Scientist: The target is a KTSC domain-containing protein: MSTQLIKIFKNGSTNFVDLPAELDKNREVTKIYDYDGNELKINFLRDEVFYKGIWCQFQKKQGD

The starting binder is a nanobody, numbered sequentially along its chain: QVQLQESGGGLVQPGGSLRLSCAASGSTLTGHVVGWYRQVPGKERELVATIFVNGKTLFADSARGRFTISRGNAKNTVYLQMNNLKPEDTAVYYCWSIDRPTGGPATWGQGTQVTVSS

The predicted pose of the binder on its target:
């Protein structure tokens, strides 16, 4: 298990916030946390996380 | 806005310990999520430790059991205690913070070099 900051995007926005996440050995997101360390709901089919009352797209950070 | 300054890096022998400090100015770290990542040239950044607003912690497997993270809120500082250091811990260590009320991209410090070598 590794950890990473991931980007969380509101639908239709290029602005993002960072949230801490856990990744498995295949580098797939398994958990995303809010700022209090609570685990957030994930829709793995759509790569969405339920954050502040709405579903947001999440994206792993890549090199450059 | 918050400005972060790392300190405490240096050269240490394998098996040794270092304590890194992340001192903040311009804003309090109370109410921020704070953590540490490290950068080895040619590799992706590795997020090694996170401390959440309520004091809960999260560690990468590479750090679990050897590193601890804590707040010194009276000194507006977050600490990374690194024990049983190994050559693979050699990296530039950056602290970062995220302000809970605003969110947004993390703010990063300037980095401190840790070198584990004989």
């Amino acid at each position: 298990m590794s950890t990473q900051l991931i980007k969380i995007f509101k639908n239709g926005s290029t602005n993002f916030v960072d949230l801490p996440a856990e990744l498995d050995k295949n580098r797939e997101v398994t958990k995303i946390y809010d700022y209090d360390g609570n685990e957030l709901k994930i829709n793995f089919l759509r790569d969405e996380v339920f954050y502040k009352g709405i579903w947001c797209q999440f994206q792993k950070k890549q090199g450059d | 806005q918050v400005q972060l300054q790392e300190s405490g890096g240096g050269l240490v022998q394998p098996g040794g310990s270092l304590r890194l400090s992340c001192a903040a100015s311009g804003s309090t770290l109370t109410g921020h999520v704070v953590g540490w990542y490290r950068q080895v040239p040619g590799k992706e950044r590795e997020l090694v430790a996170t401390i959440f607003v309520n004091g809960k912690t999260l560690f990468a497997d590479s750090a679990r059991g050897r590193f601890t993270i804590s707040r010194g809120n009276a000194k507006n500082t977050v600490y990374l205690q690194m024990n049983n250091l190994k050559p693979e811990d050699t990296a530039v260590y950056y602290c970062w913070s995220i302000d809970r009320p605003t969110g947004g991209p993390a703010t990063w410090g300037q980095g401190t070099q840790v070198t584990v070598s004989s």

Where do they meet?

Colleague: The nanobody covers the target's M1 to L5, D18 to E22, R27, and a strand and loop running from Y33 to G37. It uses its framework as well as its CDR loops. All structures and binding effects here are computed, and none has been tested experimentally.

Scientist: What does D99Y, in CDR3, do?

Colleague: It is predicted to stabilize the complex and becomes the working design. The aspartate only grazes target Y35, and the tyrosine has no lasting contact, so any benefit is probably indirect. In the binder's framework, R45 gains a backbone hydrogen bond to target Q4, while W108 leaves target L5.

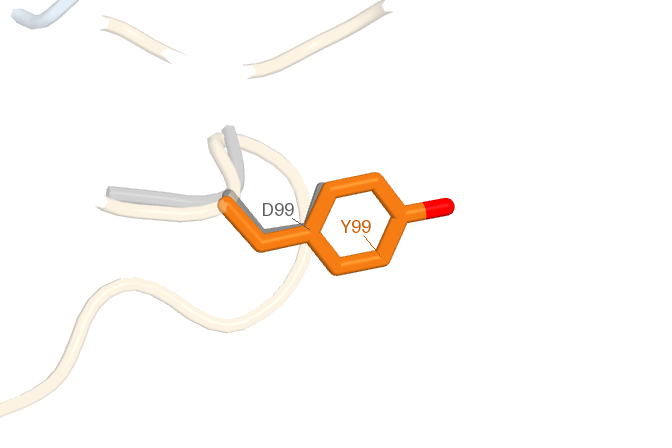
D99Y, with no target residue near enough to draw; close-ups show old side chains in gray, new ones in orange and target residues in blue. In every panel, a dashed line is a polar contact in that particular model; a bond that most other predictions lack is treated as absent in the text.

Scientist: And V53G/N54D, in CDR2?

Colleague: The pair is predicted to destabilize the complex, so it is dropped. Binder V53 loses its backbone hydrogen bond with target Y35, and N54 its bond to the backbone of target D36. Glycine may loosen the loop and aspartate may repel D36, but their effects can't be separated.

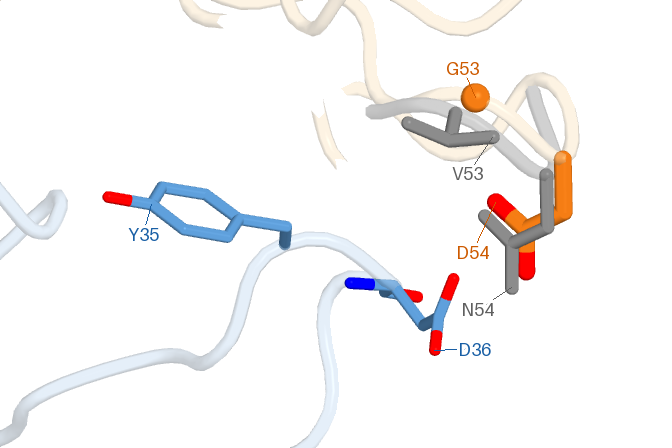
V53G/N54D beside target Y35 and D36.

Scientist: What about F59K, also in CDR2?

Colleague: Predicted stability hardly changes, and F59 stays. Either side chain merely brushes target M1 and T3.

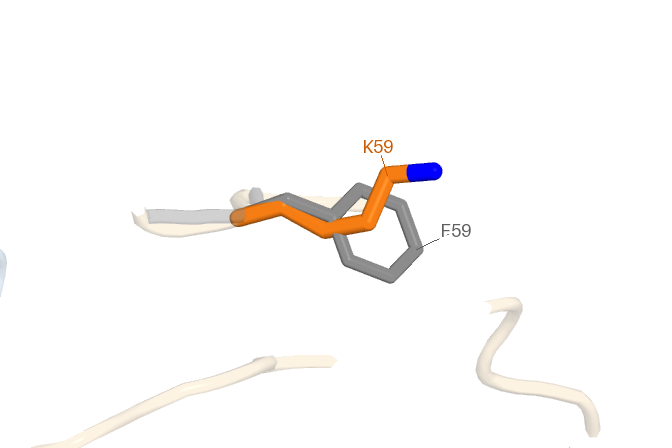
F59K, with no target residue within drawing range.

Scientist: Suppose CDR2 takes F52K instead?

Colleague: That is predicted to destabilize the complex severely and is discarded. The phenylalanine rests against target P20, Y33, Y35, D36 and G37. With lysine, no reliable binding pose emerges. A flexible, charged chain probably substitutes poorly for a flat ring among proline and tyrosines.

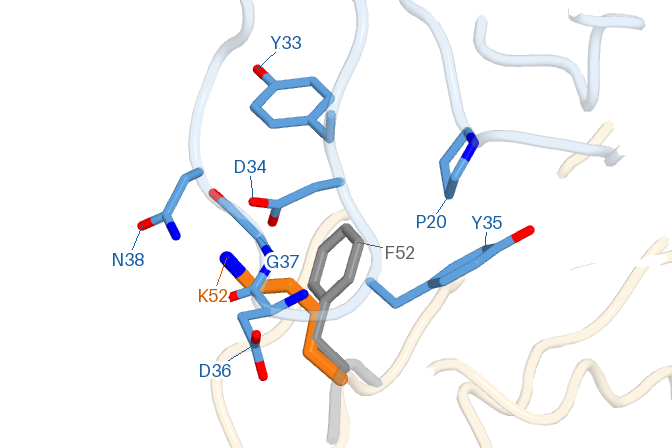
F52K laid onto the earlier design's pose, with target P20 and Y33 through N38.

Scientist: How does T50I, in the same CDR, fare?

Colleague: It is predicted to destabilize the complex, so T50 remains. Isoleucine presses against target P20, which threonine scarcely reaches. However, binder R45 and L47 lose backbone hydrogen bonds to target Q4 and T3, and binder L58 leaves T3. The added bulk may push that strand away.

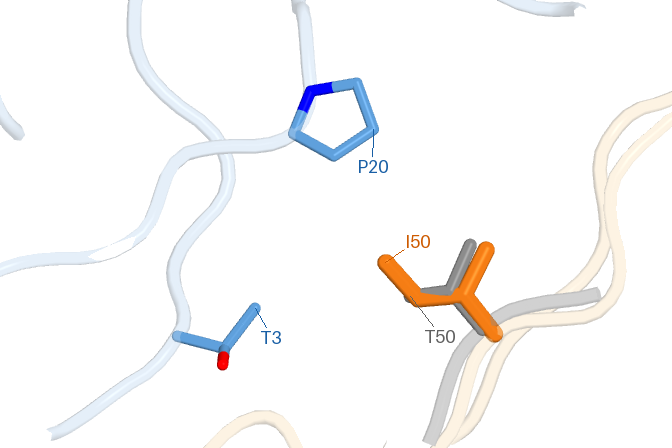
T50I with target T3 and P20.

Scientist: What happens with P101Y/A106I, in CDR3?

Colleague: Together they are predicted to stabilize the complex greatly, and both join the working design. Binder P101 only skims target K52, and its replacement makes no persistent contact. Position 106 trades a backbone hydrogen bond to target D18 for packing against it, while binder G103 gains a backbone bond with D18. Binder V53 also settles against target Y35, though some framework bonds go. CDR3 may sit better, but neither mutation can be credited alone.

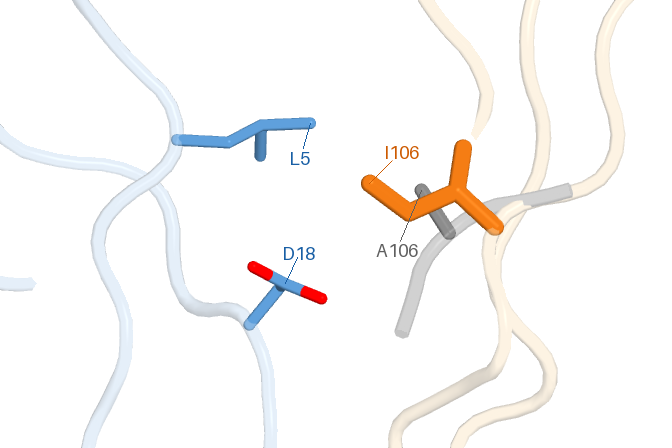
A106I with target L5 and D18.

Scientist: And V33E/F52W, spanning CDR1 and CDR2?

Colleague: This variant is predicted to destabilize the complex sharply and is set aside. The glutamate keeps valine's contact with target Y35 and adds P20. Tryptophan retains most of phenylalanine's contacts and bonds to the backbone of target D34, but binder V53 loses its hold on Y35. A charge against nonpolar surfaces, an oversized ring, or both could be responsible.

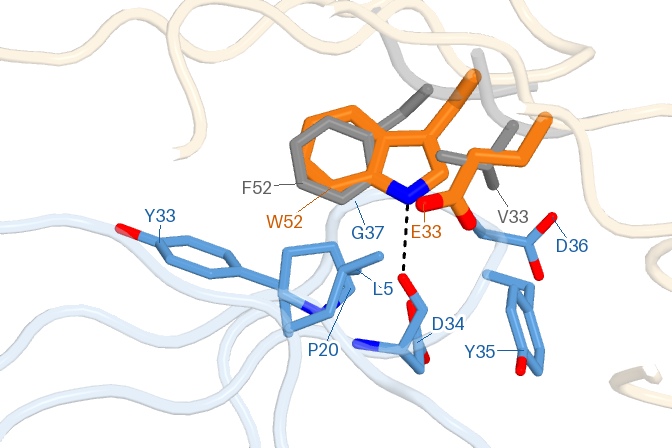
V33E/F52W with target L5, P20 and Y33 through G37.

Scientist: What comes of R100F/G103W, in CDR3?

Colleague: The pair is predicted to destabilize the complex heavily, so neither is kept. Position 100 still touches target Y35 but gives up its salt bridge with D36. Tryptophan reaches target K10, F16, V17, Y51 and C56, at the expense of glycine's backbone bond with D18. Binder I98 and I106 also come off target L5 and D18, respectively. That suggests a displaced loop, though either mutation could contribute.

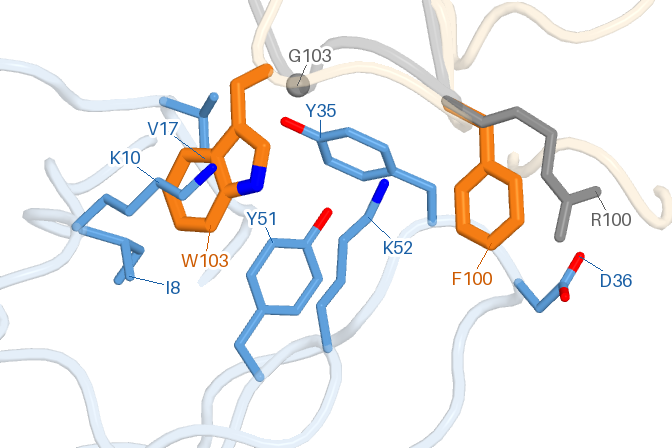
R100F/G103W, with the old binder laid onto the new pose, among target residues including K10, V17, Y35, D36 and Y51.

Scientist: Back in CDR2, what about N54R?

Colleague: It leaves predicted stability about level and isn't adopted. Arginine still lies against target D36 but lacks asparagine's bond to its backbone. That bond may be dispensable, or offset by a new one from binder G103's backbone to target Y35.

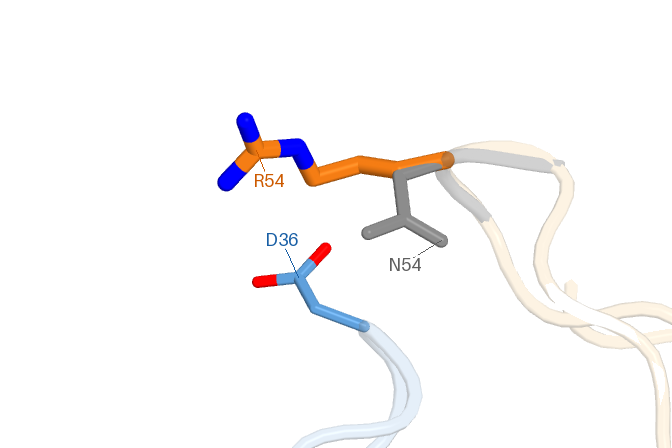
N54R beside target D36.

Scientist: And its neighbor, G55N?

Colleague: This mutation is predicted to stabilize the complex and is carried forward. Neither residue contacts the target consistently, so the cause is unclear. Asparagine can adopt turn geometries usually associated with glycine and might steady CDR2. Elsewhere, binder Y37 and R45 gain hydrogen bonds to target Q4, and binder I106 reaches target L5.

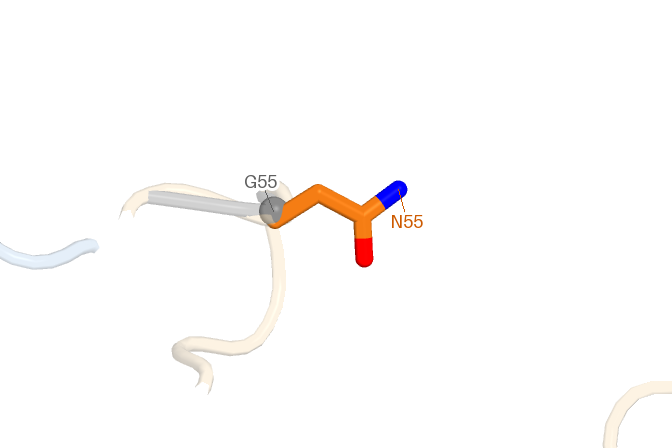
G55N, with no target residue close enough to show.

Scientist: How about F52Y/K56R, both in CDR2?

Colleague: They are predicted to destabilize the complex markedly, and the working design stands. Arginine preserves lysine's hydrogen bond to target N38 and exchanges packing on G37 for a bond to D36's backbone. Tyrosine loses phenylalanine's contacts with target Y33 and D34, and binder V53 detaches from target Y35. The extra hydroxyl may shift the ring, but the arginine could also be at fault.

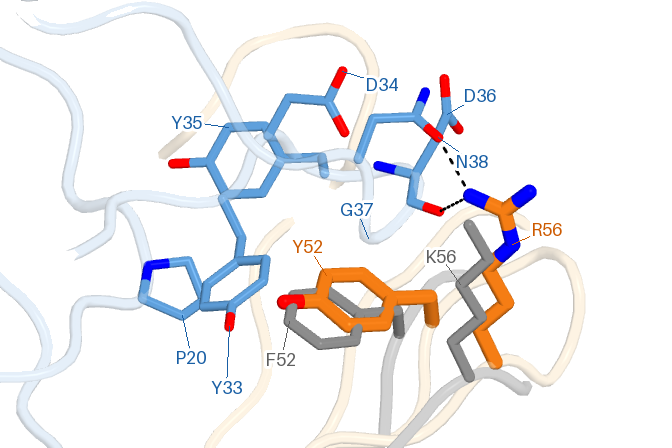
F52Y/K56R with target P20 and Y33 through N38.

Scientist: What does R100S do in CDR3?

Colleague: Stability is predicted to stay much the same, and R100 is retained. Serine still touches target Y35 but cannot form the salt bridge with D36, which suggests that bridge contributes little.

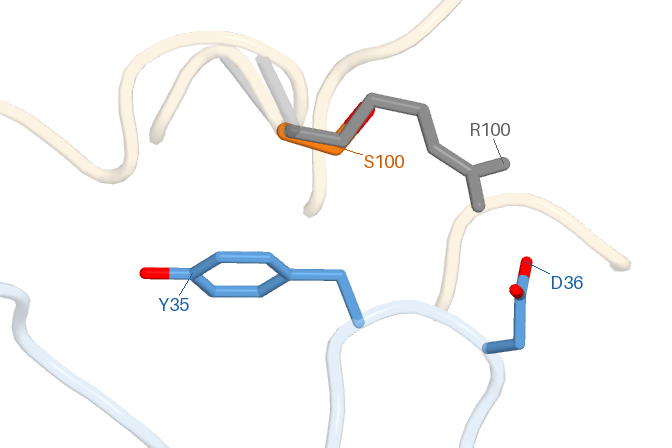
R100S beside target Y35 and D36.

Scientist: And F59M, in CDR2?

Colleague: No real change in stability is predicted, so it isn't taken up. Like phenylalanine and lysine, methionine makes only glancing contact with target M1 and T3.

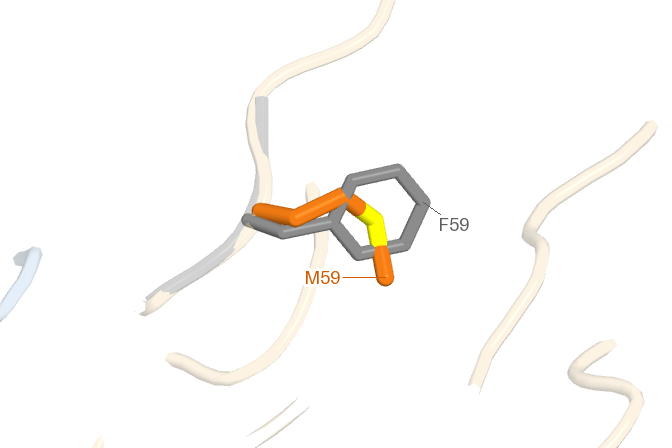
F59M, with no target residue near enough to appear.

Scientist: What about R100Y, in CDR3?

Colleague: It is predicted to be roughly neutral, leaving the working design unchanged. Again the contact with target Y35 survives and the salt bridge goes. Tolerating a ring here casts suspicion on G103W in the earlier pair, although that mutation never appears alone.

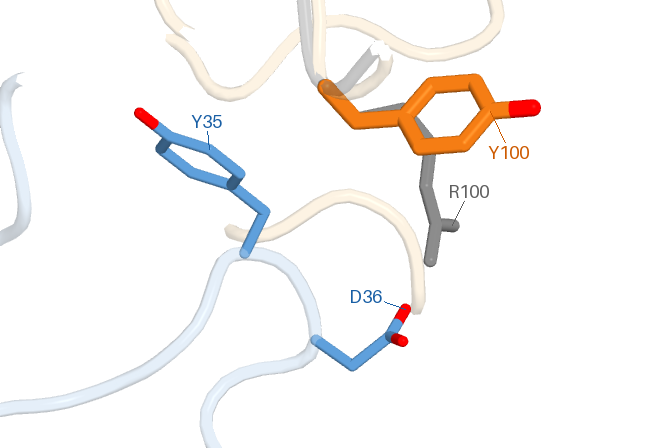
R100Y beside target Y35 and D36.

Scientist: How does F52T/F59M turn out?

Colleague: It is predicted to destabilize the complex strongly and is left behind. Of phenylalanine's partners, threonine reaches only target D36 and G37, losing P20 and Y33 through Y35. M59 remains peripheral. Since F59M alone is neutral, the small threonine is the likely cause.

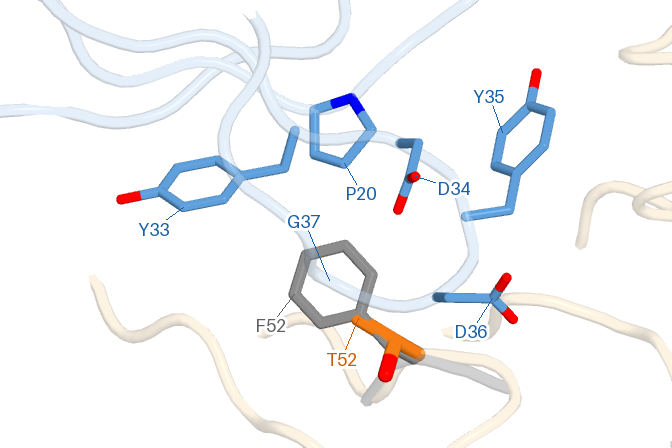
F52T with target P20 and Y33 through G37.

Scientist: And F52L?

Colleague: A large destabilization is predicted, so F52 stays. Leucine keeps target P20, Y33 and G37 but misses D34 through D36. Binder Y37 also loses its bonds to target Q4 and L5, and binder E44 its salt bridge with target R27. Hydrophobicity alone seems insufficient without the ring's breadth.

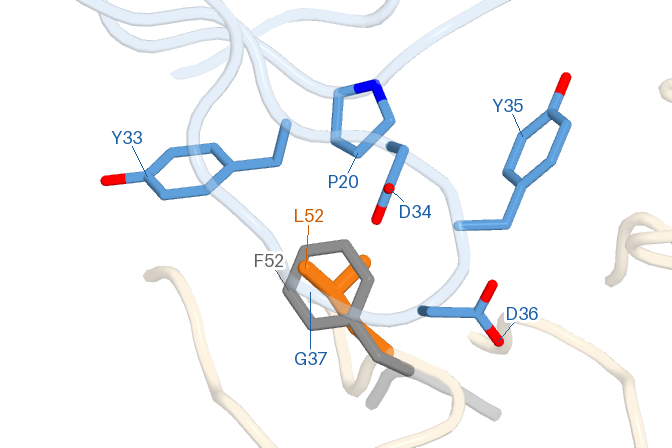
F52L with target P20 and Y33 through G37.

Scientist: Which design comes out best overall?

Colleague: The one carrying G55N/D99Y/P101Y/A106I, predicted to form a far more stable complex than the start, with a confidently modeled interface: QVQLQESGGGLVQPGGSLRLSCAASGSTLTGHVVGWYRQVPGKERELVATIFVNNKTLFADSARGRFTISRGNAKNTVYLQMNNLKPEDTAVYYCWSIYRYTGGPITWGQGTQVTVSS

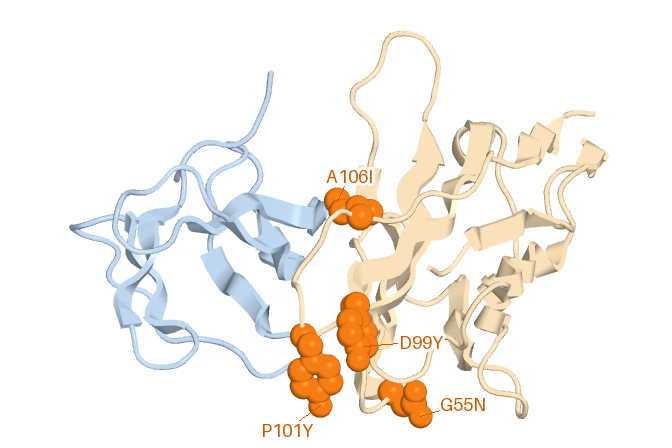
The final complex, with the target in pale blue, the binder in pale orange and the mutated side chains as orange spheres.

Scientist: So what does this target want from a binder?

Colleague: The predictions favor phenylalanine at binder position 52, spanning target P20 and Y33 through G37, with V53 beside it bonding to the backbone of target Y35. They favor small G103 pairing with target D18, and hydrophobic L47, W96, I98 and I106 around target L5, while framework hydrogen bonds hold target T3 and Q4. The best design also has asparagine at 55 and tyrosines at 99 and 101, none in steady contact with the target.

Binder positions 59 and 100 tolerate varied side chains, and 54 accepts arginine. The predictions argue against replacing F52, putting isoleucine at 50 and, less certainly, adding bulk at 103 or acidic residues at 33 and 54. New contacts seem a poor trade when they cost existing backbone hydrogen bonds to the target.